Designing a minibinder against DNA gyrase subunit B

The target is bacterial DNA gyrase subunit B, possibly one domain of it: MKPLLFVITLVFAYPSYAIDFEKYKYVIITENECENIVSAIEKFEMLREYENLKAPNKQHNKCGIRYDGKLGCISITESSEALEENISFFENDPKWNSIATAMWNDCGVEYFGFERESISFE

The starting binder: MSRAEEIGRDVLVENGVDEKQAVSLAAIIASFLRRSFPDVDLDDLTDDEEQNVRQDAFDFVDLGREQ

The predicted pose of the binder on its target:
């Protein structure tokens, strides 16, 4: 009697954690020199958590260490207007500015040196 | 499609991004590559230029998975 060969059928459900780019159309990619990059990323995560709690518009943000040692970041919002509303919302927020300033200090600057590049999918 | 766009698209698709979205993202990634490397030939990348494309593509994958 031949042993039954169990073919493991991988039900390929696309684990669709991909952002809906028909809705989130405004993309910023940046890269910057950063002296204390691991610490800066930790503060970025604090900043992202606070932004996710308070921001008037959803933004999808991620920062990491690039292969060349620079701080690399991606930010995605529904539109440039949504992003500008979030920026205005936090501009005078003491907690936001305290975390952001600490992050900038980790990168060796008094203010954030992210070079912003923006492209709309439209 | 340029070679830079092909690399970016392939990374995105291999990691579960829908092909139509991956093509659009790859175009963005190639556009940002020219900002970092003004003299880039999108059809003939250096190792550093290719690593930039791959890094940006992986960053998009990671961002989408954190949803």
């Amino acid at each position: 009697m031949k042993p039954l060969l169990f073919v493991i059928t991988l039900v390929f459900a696309y684990p669709s954690y991909a952002i809906d780019f028909e809705k989130y159309k405004y993309v910023i990619i940046t890269e910057n020199e950063c002296e204390n990059i691991v610490s800066a990323i930790e503060k970025f995560e604090m900043l992202r958590e606070y932004e996710n709690l308070k921001a008037p518009n959803k933004q999808h943000n991620k920062c990491g260490i690039r292969y060349d040692g620079k701080l690399g970041c991606i930010s995605i919002t529904e539109s440039s207007e949504a992003l500008e509303e979030n920026i205005s919302f936090f501009e005078n927020d003491p907690k936001w500015n305290s975390i952001a300033t600490a992050m900038w200090n980790d990168c060796g600057v008094e203010y954030f040196g992210f070079e912003r590049e923006s492209i709309s999918f439209e | 499609m340029s070679r830079a766009e092909e690399i970016g698209r392939d990374v995105l698709v291999e990691n579960g991004v829908d092909e139509k979205q991956a093509v659009s993202l790859a175009a963005i990634i190639a556009s940002f590559l020219r900002r970092s490397f003004p003299d880039v030939d999108l059809d003939d990348l250096t190792d550093d230029e290719e690593q930039n494309v791959r890094q940006d593509a992986f960053d998009f994958v990671d961002l989408g998975r954190e949803q």

All structures and binding outcomes here are computed predictions, and none comes from an experiment.

1. Binder Phe60 lies against the target's Phe21, Val27, Ile29, Ile74 and Ile76, and binder Leu63 against its Ile19, His60 to Lys62, Ile74 and Ile76. Do Phe60→Leu and Leu63→Ala weaken the interaction? No, it is predicted to be essentially unaffected. Leu60 keeps only target Ile74, and Ala63 just grazes the surface. The contacts do not explain why so much lost packing costs so little. The starting binder remains the working design.

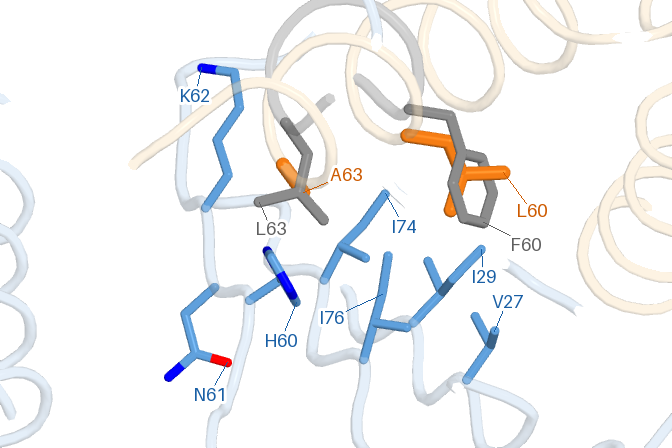
Phe60→Leu and Leu63→Ala by target Val27, Ile29, Lys62 and Ile74, with old side chains gray, new ones orange and target residues blue. These views use one predicted model apiece and draw its polar contacts as dashes; the text follows the consensus of the predictions, so the two can differ.

2. Binder Asp56 forms a salt bridge with target Arg66, and binder Glu66 with target Arg48 and Lys62. Tighter or looser binding after Asp56→Glu and Glu66→Arg? Looser, by prediction, and both are dropped. The binder cannot be placed reliably. Putting arginine beside positive residues plausibly causes repulsion, though the longer acid at 56 may share the blame.

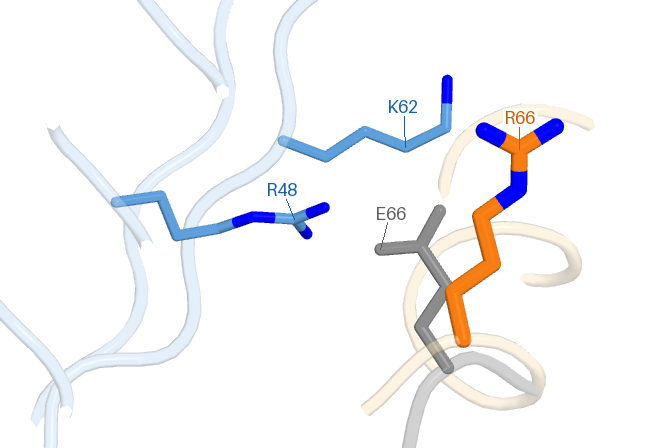
Glu66→Arg with target Arg48 and Lys62.

3. Binder Arg65 rests on target Tyr17. What does Arg65→Glu do to affinity? It leaves predicted affinity about where it was, so Arg65 stays. Glu65 only brushes target Pro15. Tolerance of a charge reversal suggests a peripheral position.

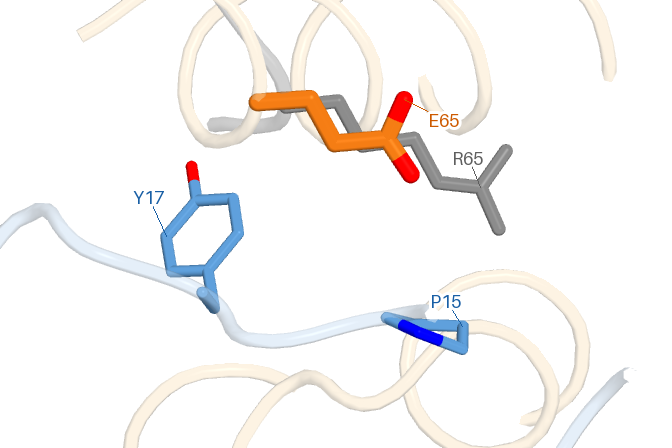
Arg65→Glu with target Pro15 and Tyr17.

4. Binder Asn52 hydrogen-bonds to target Arg66 and touches Tyr67, while binder Leu63 covers the patch around target Ile74. What do Asn52→Gln and Leu63→Ile do to the interaction? They tighten it in the model, and both enter the working design. Gln52 lies along target Arg66 and Tyr67 and hydrogen-bonds to the Tyr67 backbone, while Ile63 keeps leucine's partners. Glutamine's extra reach may help, but neither substitution is tested alone.

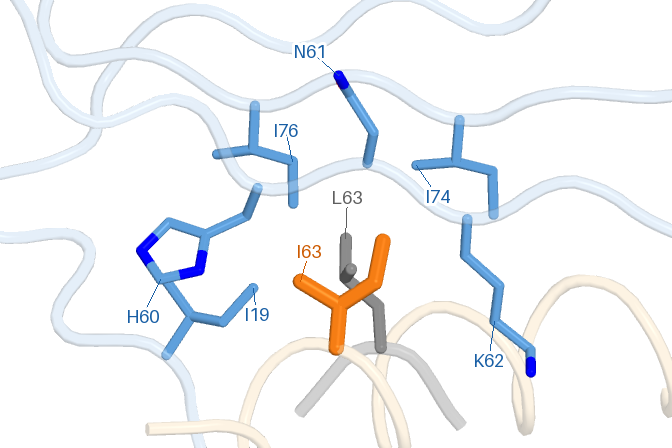
Leu63→Ile with target Ile19, His60, Lys62, Ile74 and Ile76.

5. Binder Phe32 presses against target Ile29, Thr30, Glu31, Arg66 and Glu117. How does Phe32→Ser fare against the working design? It is predicted to fare far better, and is carried forward. Ser32 still touches target Ile29 and hydrogen-bonds to Glu31, and binder Arg35 gains a salt bridge with that same glutamate. The ring probably crowded a largely charged patch that suits a small polar residue.

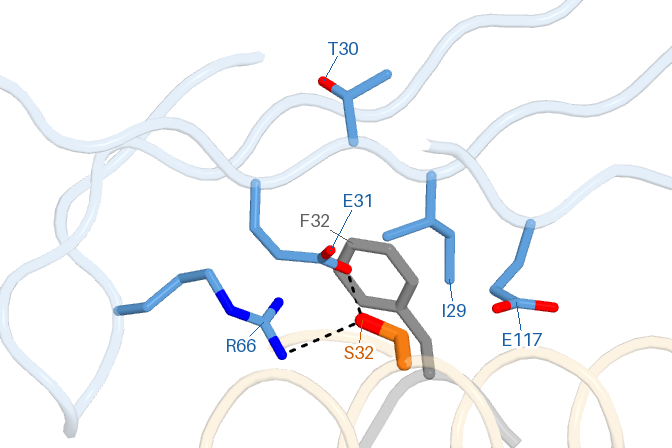
Phe32→Ser with target Ile29, Glu31, Arg66 and Glu117.

6. Binder Asp56 still pairs with target Arg66. Does Asp56→Ala weaken the interaction? Yes, the predicted weakening is large, and Asp56 stays. Ala56 has no salt bridge and scarcely reaches target Ile74. This lone substitution suggests that the charge pair is an important anchor.

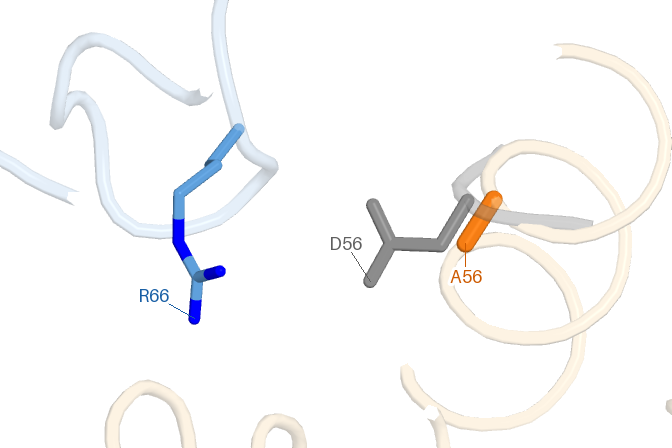
Asp56→Ala with target Arg66.

7. Binder Leu25 sits against target Phe21, Val27 and Phe121, while binder Ile29 just grazes the target's own Ile29. Tighter or looser after Leu25→Ser and Ile29→Trp? Much looser in the prediction, so neither is kept. No dependable binding arrangement emerges. Serine may leave a hydrophobic patch uncovered, tryptophan may be too bulky, or both.

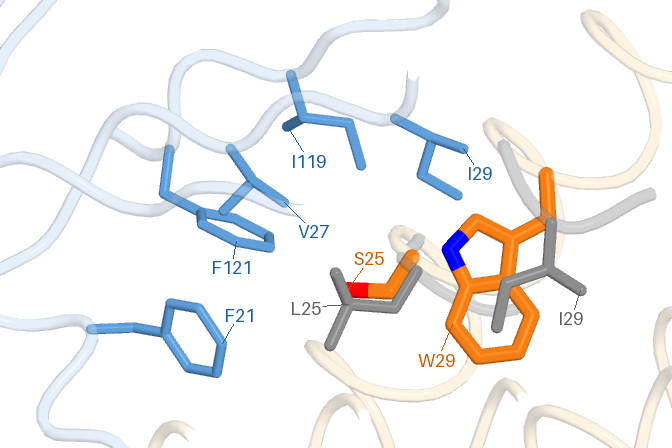
Leu25→Ser and Ile29→Trp laid onto the earlier design's pose, with target Phe21, Val27, Ile29 and Phe121.

8. Binder Gln55 hydrogen-bonds to the backbone of target Ile65 and leans on Tyr67, and binder Arg65 now only skims target Tyr17. What do Gln55→Met and Arg65→Asn do to affinity? They sharply reduce predicted affinity and are discarded. Met55 loses the hydrogen bond and most of its contact with Tyr67, while Asn65 brushes target Ser16 to Ala18. Since position 65 tolerated glutamate, methionine is the likelier cause.

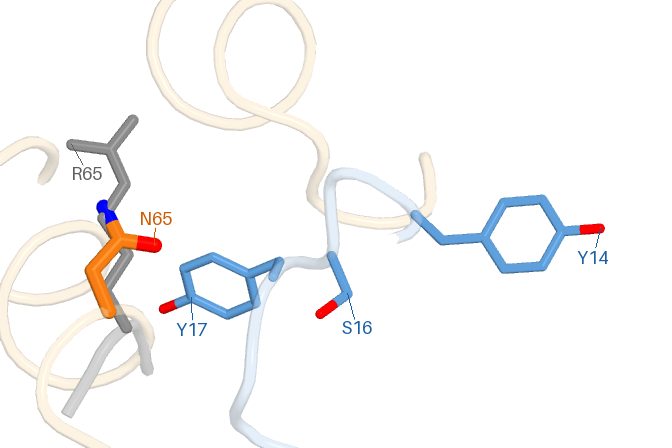
Arg65→Asn with target Tyr14, Ser16 and Tyr17.

9. Binder Val11 has no lasting target contact, and binder Ser24 touches target Phe121. What do Val11→Ile and Ser24→Gly do to the interaction? They are predicted to tighten it, and both join the working design. Ile11 stays off the interface, and Gly24 only grazes target Ile119 and Phe121. Binder Val17 now meets target Phe21, and binder Phe60 regains Ile76. Glycine may let the helix settle differently, or isoleucine may improve the binder's internal packing.

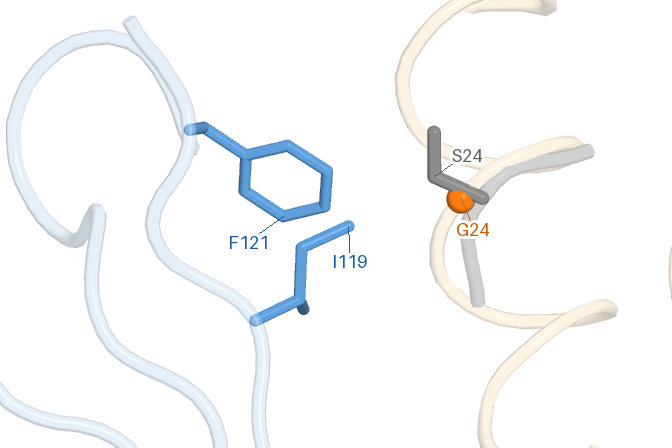
Ser24→Gly with target Ile119 and Phe121.

10. Binder Asp59 lies against target Lys62, and binder Arg65 skims target Tyr17. How does a design with Asp59→Arg and Arg65→Lys compare with the working design? It fares far worse in the model and is set aside. Arg59 moves to target Gly72 and Ile74, and Lys65 brushes target Ser16. The second substitution is conservative, so the likelier problem is a new positive charge near the target's Lys62 and Arg66.

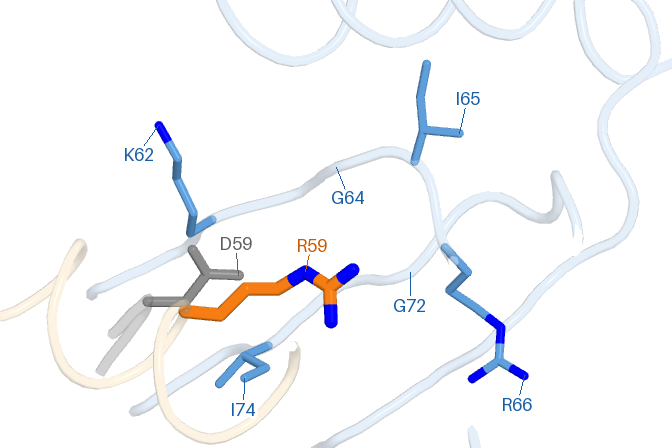
Asp59→Arg with target Lys62, Arg66, Gly72 and Ile74.

11. Binder Gln21 rests on target Phe21 and Phe121, and binder Asp48 has only a glancing contact with target Tyr67. Do Gln21→Glu and Asp48→Asn weaken the interaction? No, the predicted interaction is essentially unaffected, and the working design stands. Both new residues keep the old contacts, which suggests that shape matters more than charge at these positions.

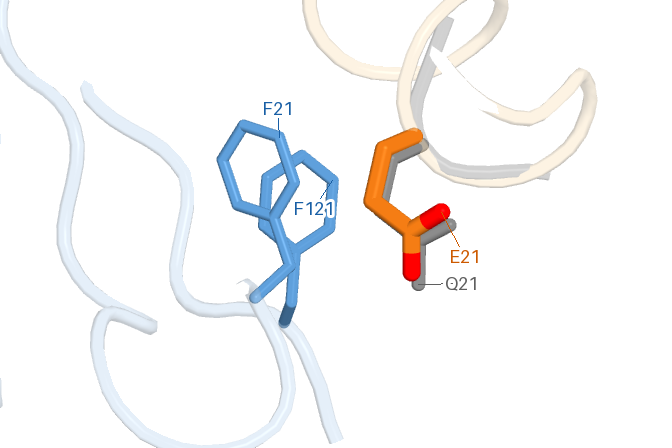
Gln21→Glu with target Phe21 and Phe121.

12. Binder Gln55 still reaches target Tyr67 and the Ile65 backbone. Tighter or looser after Gln55→Asp? The prediction is looser, so Gln55 stays. Asp55 makes no stable target contact. It is probably too short to span the gap, and it also lacks glutamine's hydrogen-bond donor.

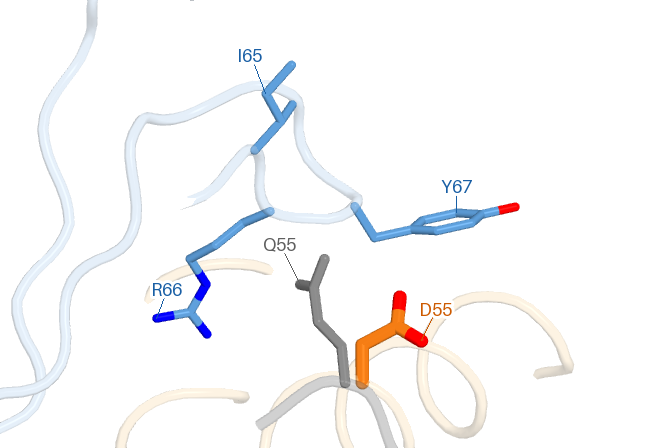
Gln55→Asp with target Ile65, Arg66 and Tyr67.

13. Binder Gln21 and Leu25 both contact target Phe21 and Phe121, with Leu25 also touching Val27. What do Gln21→Ala and Leu25→Glu do to affinity? They greatly reduce computed affinity, and neither is adopted. The binder's placement becomes uncertain. As in design 7, a polar residue at 25 faces a hydrophobic patch, a likely cost, although each case includes a second substitution.

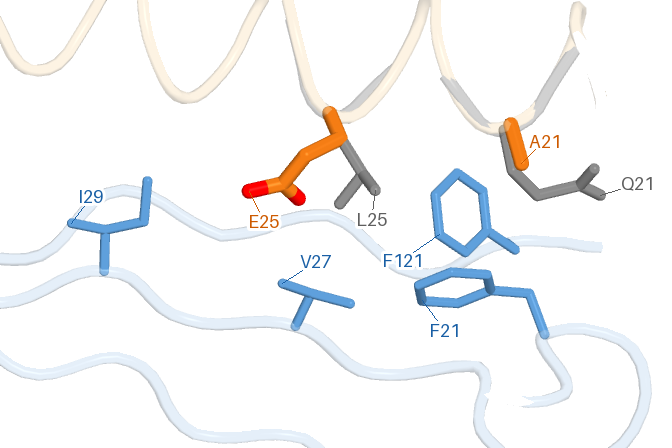
Gln21→Ala and Leu25→Glu laid onto the earlier design's pose, with target Phe21, Val27 and Phe121.

14. Binder Arg35 forms salt bridges with target Glu31 and Glu117 and hydrogen-bonds to the Arg116 backbone. Binder Ile63 covers target His60 to Lys62 and Ile74. What do Arg35→Val and Ile63→Asn do to the interaction? They loosen it in the prediction and are dropped. The binder shifts: Val35 touches target Ile29, Glu31 and Arg116, while Asn63 touches target Lys62 and hydrogen-bonds to Tyr17. Losing the salt bridges, the hydrophobic cover or both could be responsible.

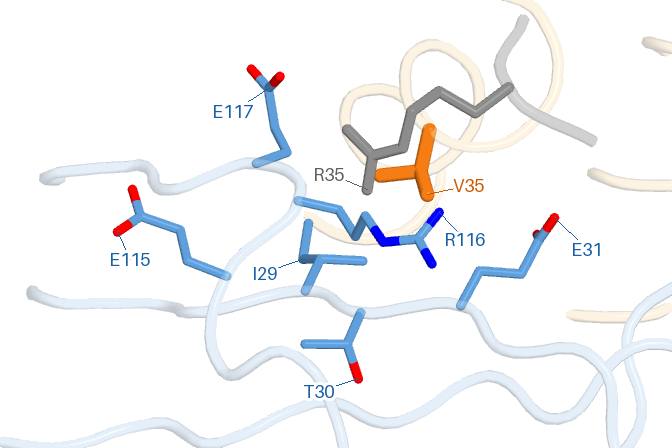
Arg35→Val with target Ile29, Glu31, Arg116 and Glu117.

15. Binder Gly24 lies just within reach of target Ile119 and Phe121. How does Gly24→Leu fare against the working design? It is predicted to fare worse, so glycine stays. Leu24 does contact both residues, but binder Arg35 loses its hydrogen bond to the target's Arg116 backbone. The added bulk may prop the helix away from its best fit.

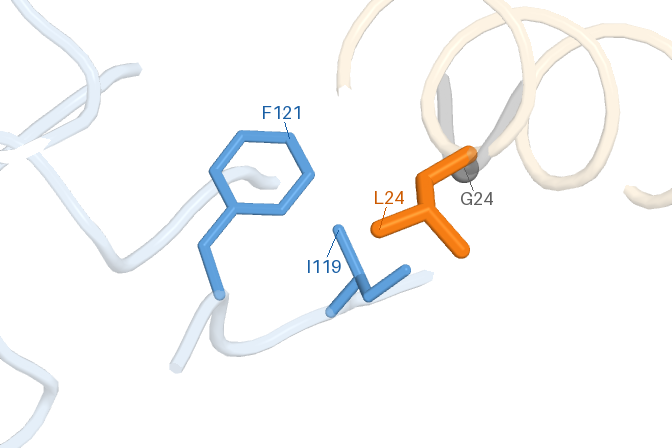
Gly24→Leu with target Ile119 and Phe121.

16. Binder Arg65 skims target Tyr17, and binder Gln67 hydrogen-bonds to target Lys58 and His60. Do Arg65→Ile and Gln67→Asn weaken the interaction? No, the modelled interaction holds about level, and the working design is unchanged. Ile65 has no steady partner, and Asn67 touches His60 without the hydrogen bonds. These contacts at the binder's tail appear to contribute little.

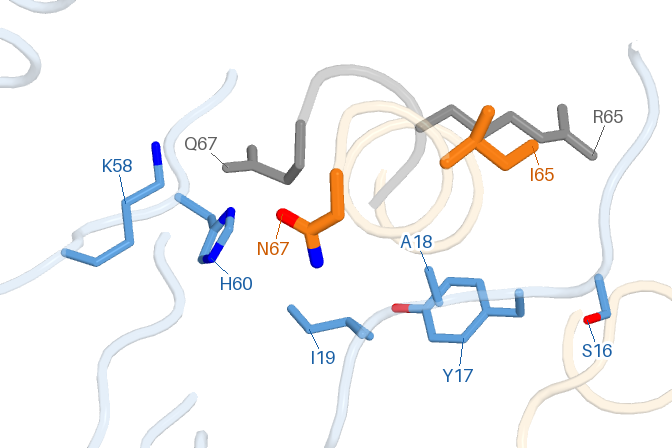
Arg65→Ile and Gln67→Asn with target Tyr17, Lys58 and His60.

17. Binder Phe37 rests on target Tyr67 and Asp68, and binder Gln55 on Tyr67 and the Ile65 backbone. Tighter or looser after Phe37→Tyr and Gln55→Glu? Neither, really, by prediction, so they are not taken up. Tyr37 only grazes its partners, and Glu55 loses the hydrogen bond but still lies on Tyr67. Since methionine and aspartate largely lost that ring, reaching it may matter more than the hydrogen bond.

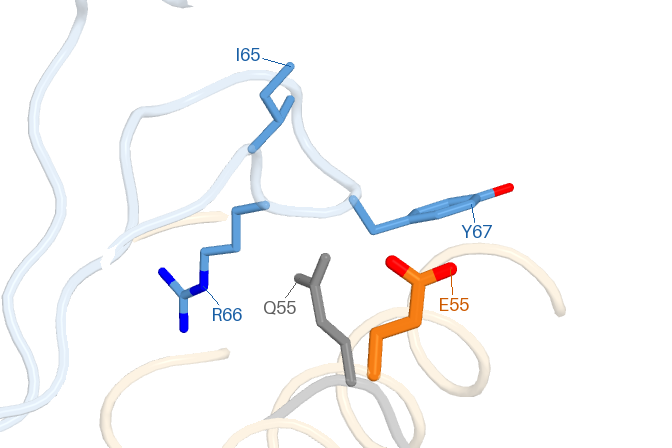
Gln55→Glu with target Ile65, Arg66 and Tyr67.

18. Binder Ser36 hydrogen-bonds to target Arg66 and Asp68, and binder Gln52 to the target's Tyr67 backbone. What do Ser36→Ile and Gln52→Glu do to affinity? They reduce predicted affinity steeply, and both are discarded. Ile36 makes no lasting contact. Glu52 gains a salt bridge with target Arg66 and a hydrogen bond to Tyr67, but sits close to target Glu31. Repulsion there and the loss of serine's hydrogen bonds may outweigh the gains.

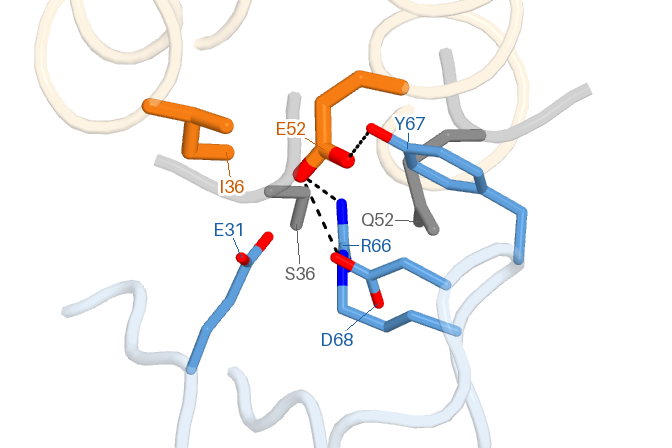
Ser36→Ile and Gln52→Glu with target Glu31, Arg66, Tyr67 and Asp68.

The best overall is design 9, which carries Val11→Ile, Ser24→Gly, Phe32→Ser, Asn52→Gln and Leu63→Ile. It is predicted to bind far better than the starting binder, with a confidently modelled interface.

Its sequence: MSRAEEIGRDILVENGVDEKQAVGLAAIIASSLRRSFPDVDLDDLTDDEEQQVRQDAFDFVDIGREQ

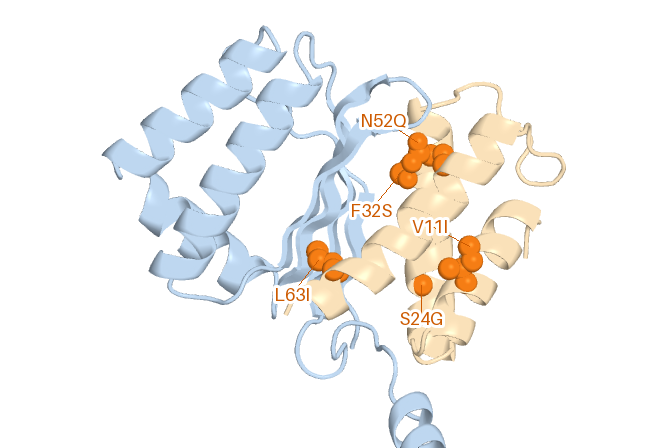
The final complex, with the target pale blue, the binder pale orange and side chains that differ from the start as orange spheres.

What does this target want from a binder? Single substitutions give the clearest evidence. The predictions favor aspartate at binder position 56 to pair with target Arg66, a small polar residue at 32 beside target Ile29 and Glu31, a long polar side chain at 55 that reaches target Tyr67, and very little bulk at 24.

Less directly, they favor hydrophobic Leu25 against target Phe21, Val27 and Phe121, and Arg35 between target Glu31 and Glu117. They also favor Ser36 and neutral Gln52 along target Arg66 to Asp68, and acids at 59 and 66 near target Lys62. Binder Phe60 and Ile63 cover the surface around target Ile74, though smaller nonpolar residues were tolerated there in the starting binder. Binder positions 48, 65 and 67 look permissive.

The predictions argue against large side chains at binder positions 24 and 32, and against shortening 55 or 56. With less certainty, they disfavor polar residues at 25 and positive charges facing the target's Arg48, Lys62 and Arg66.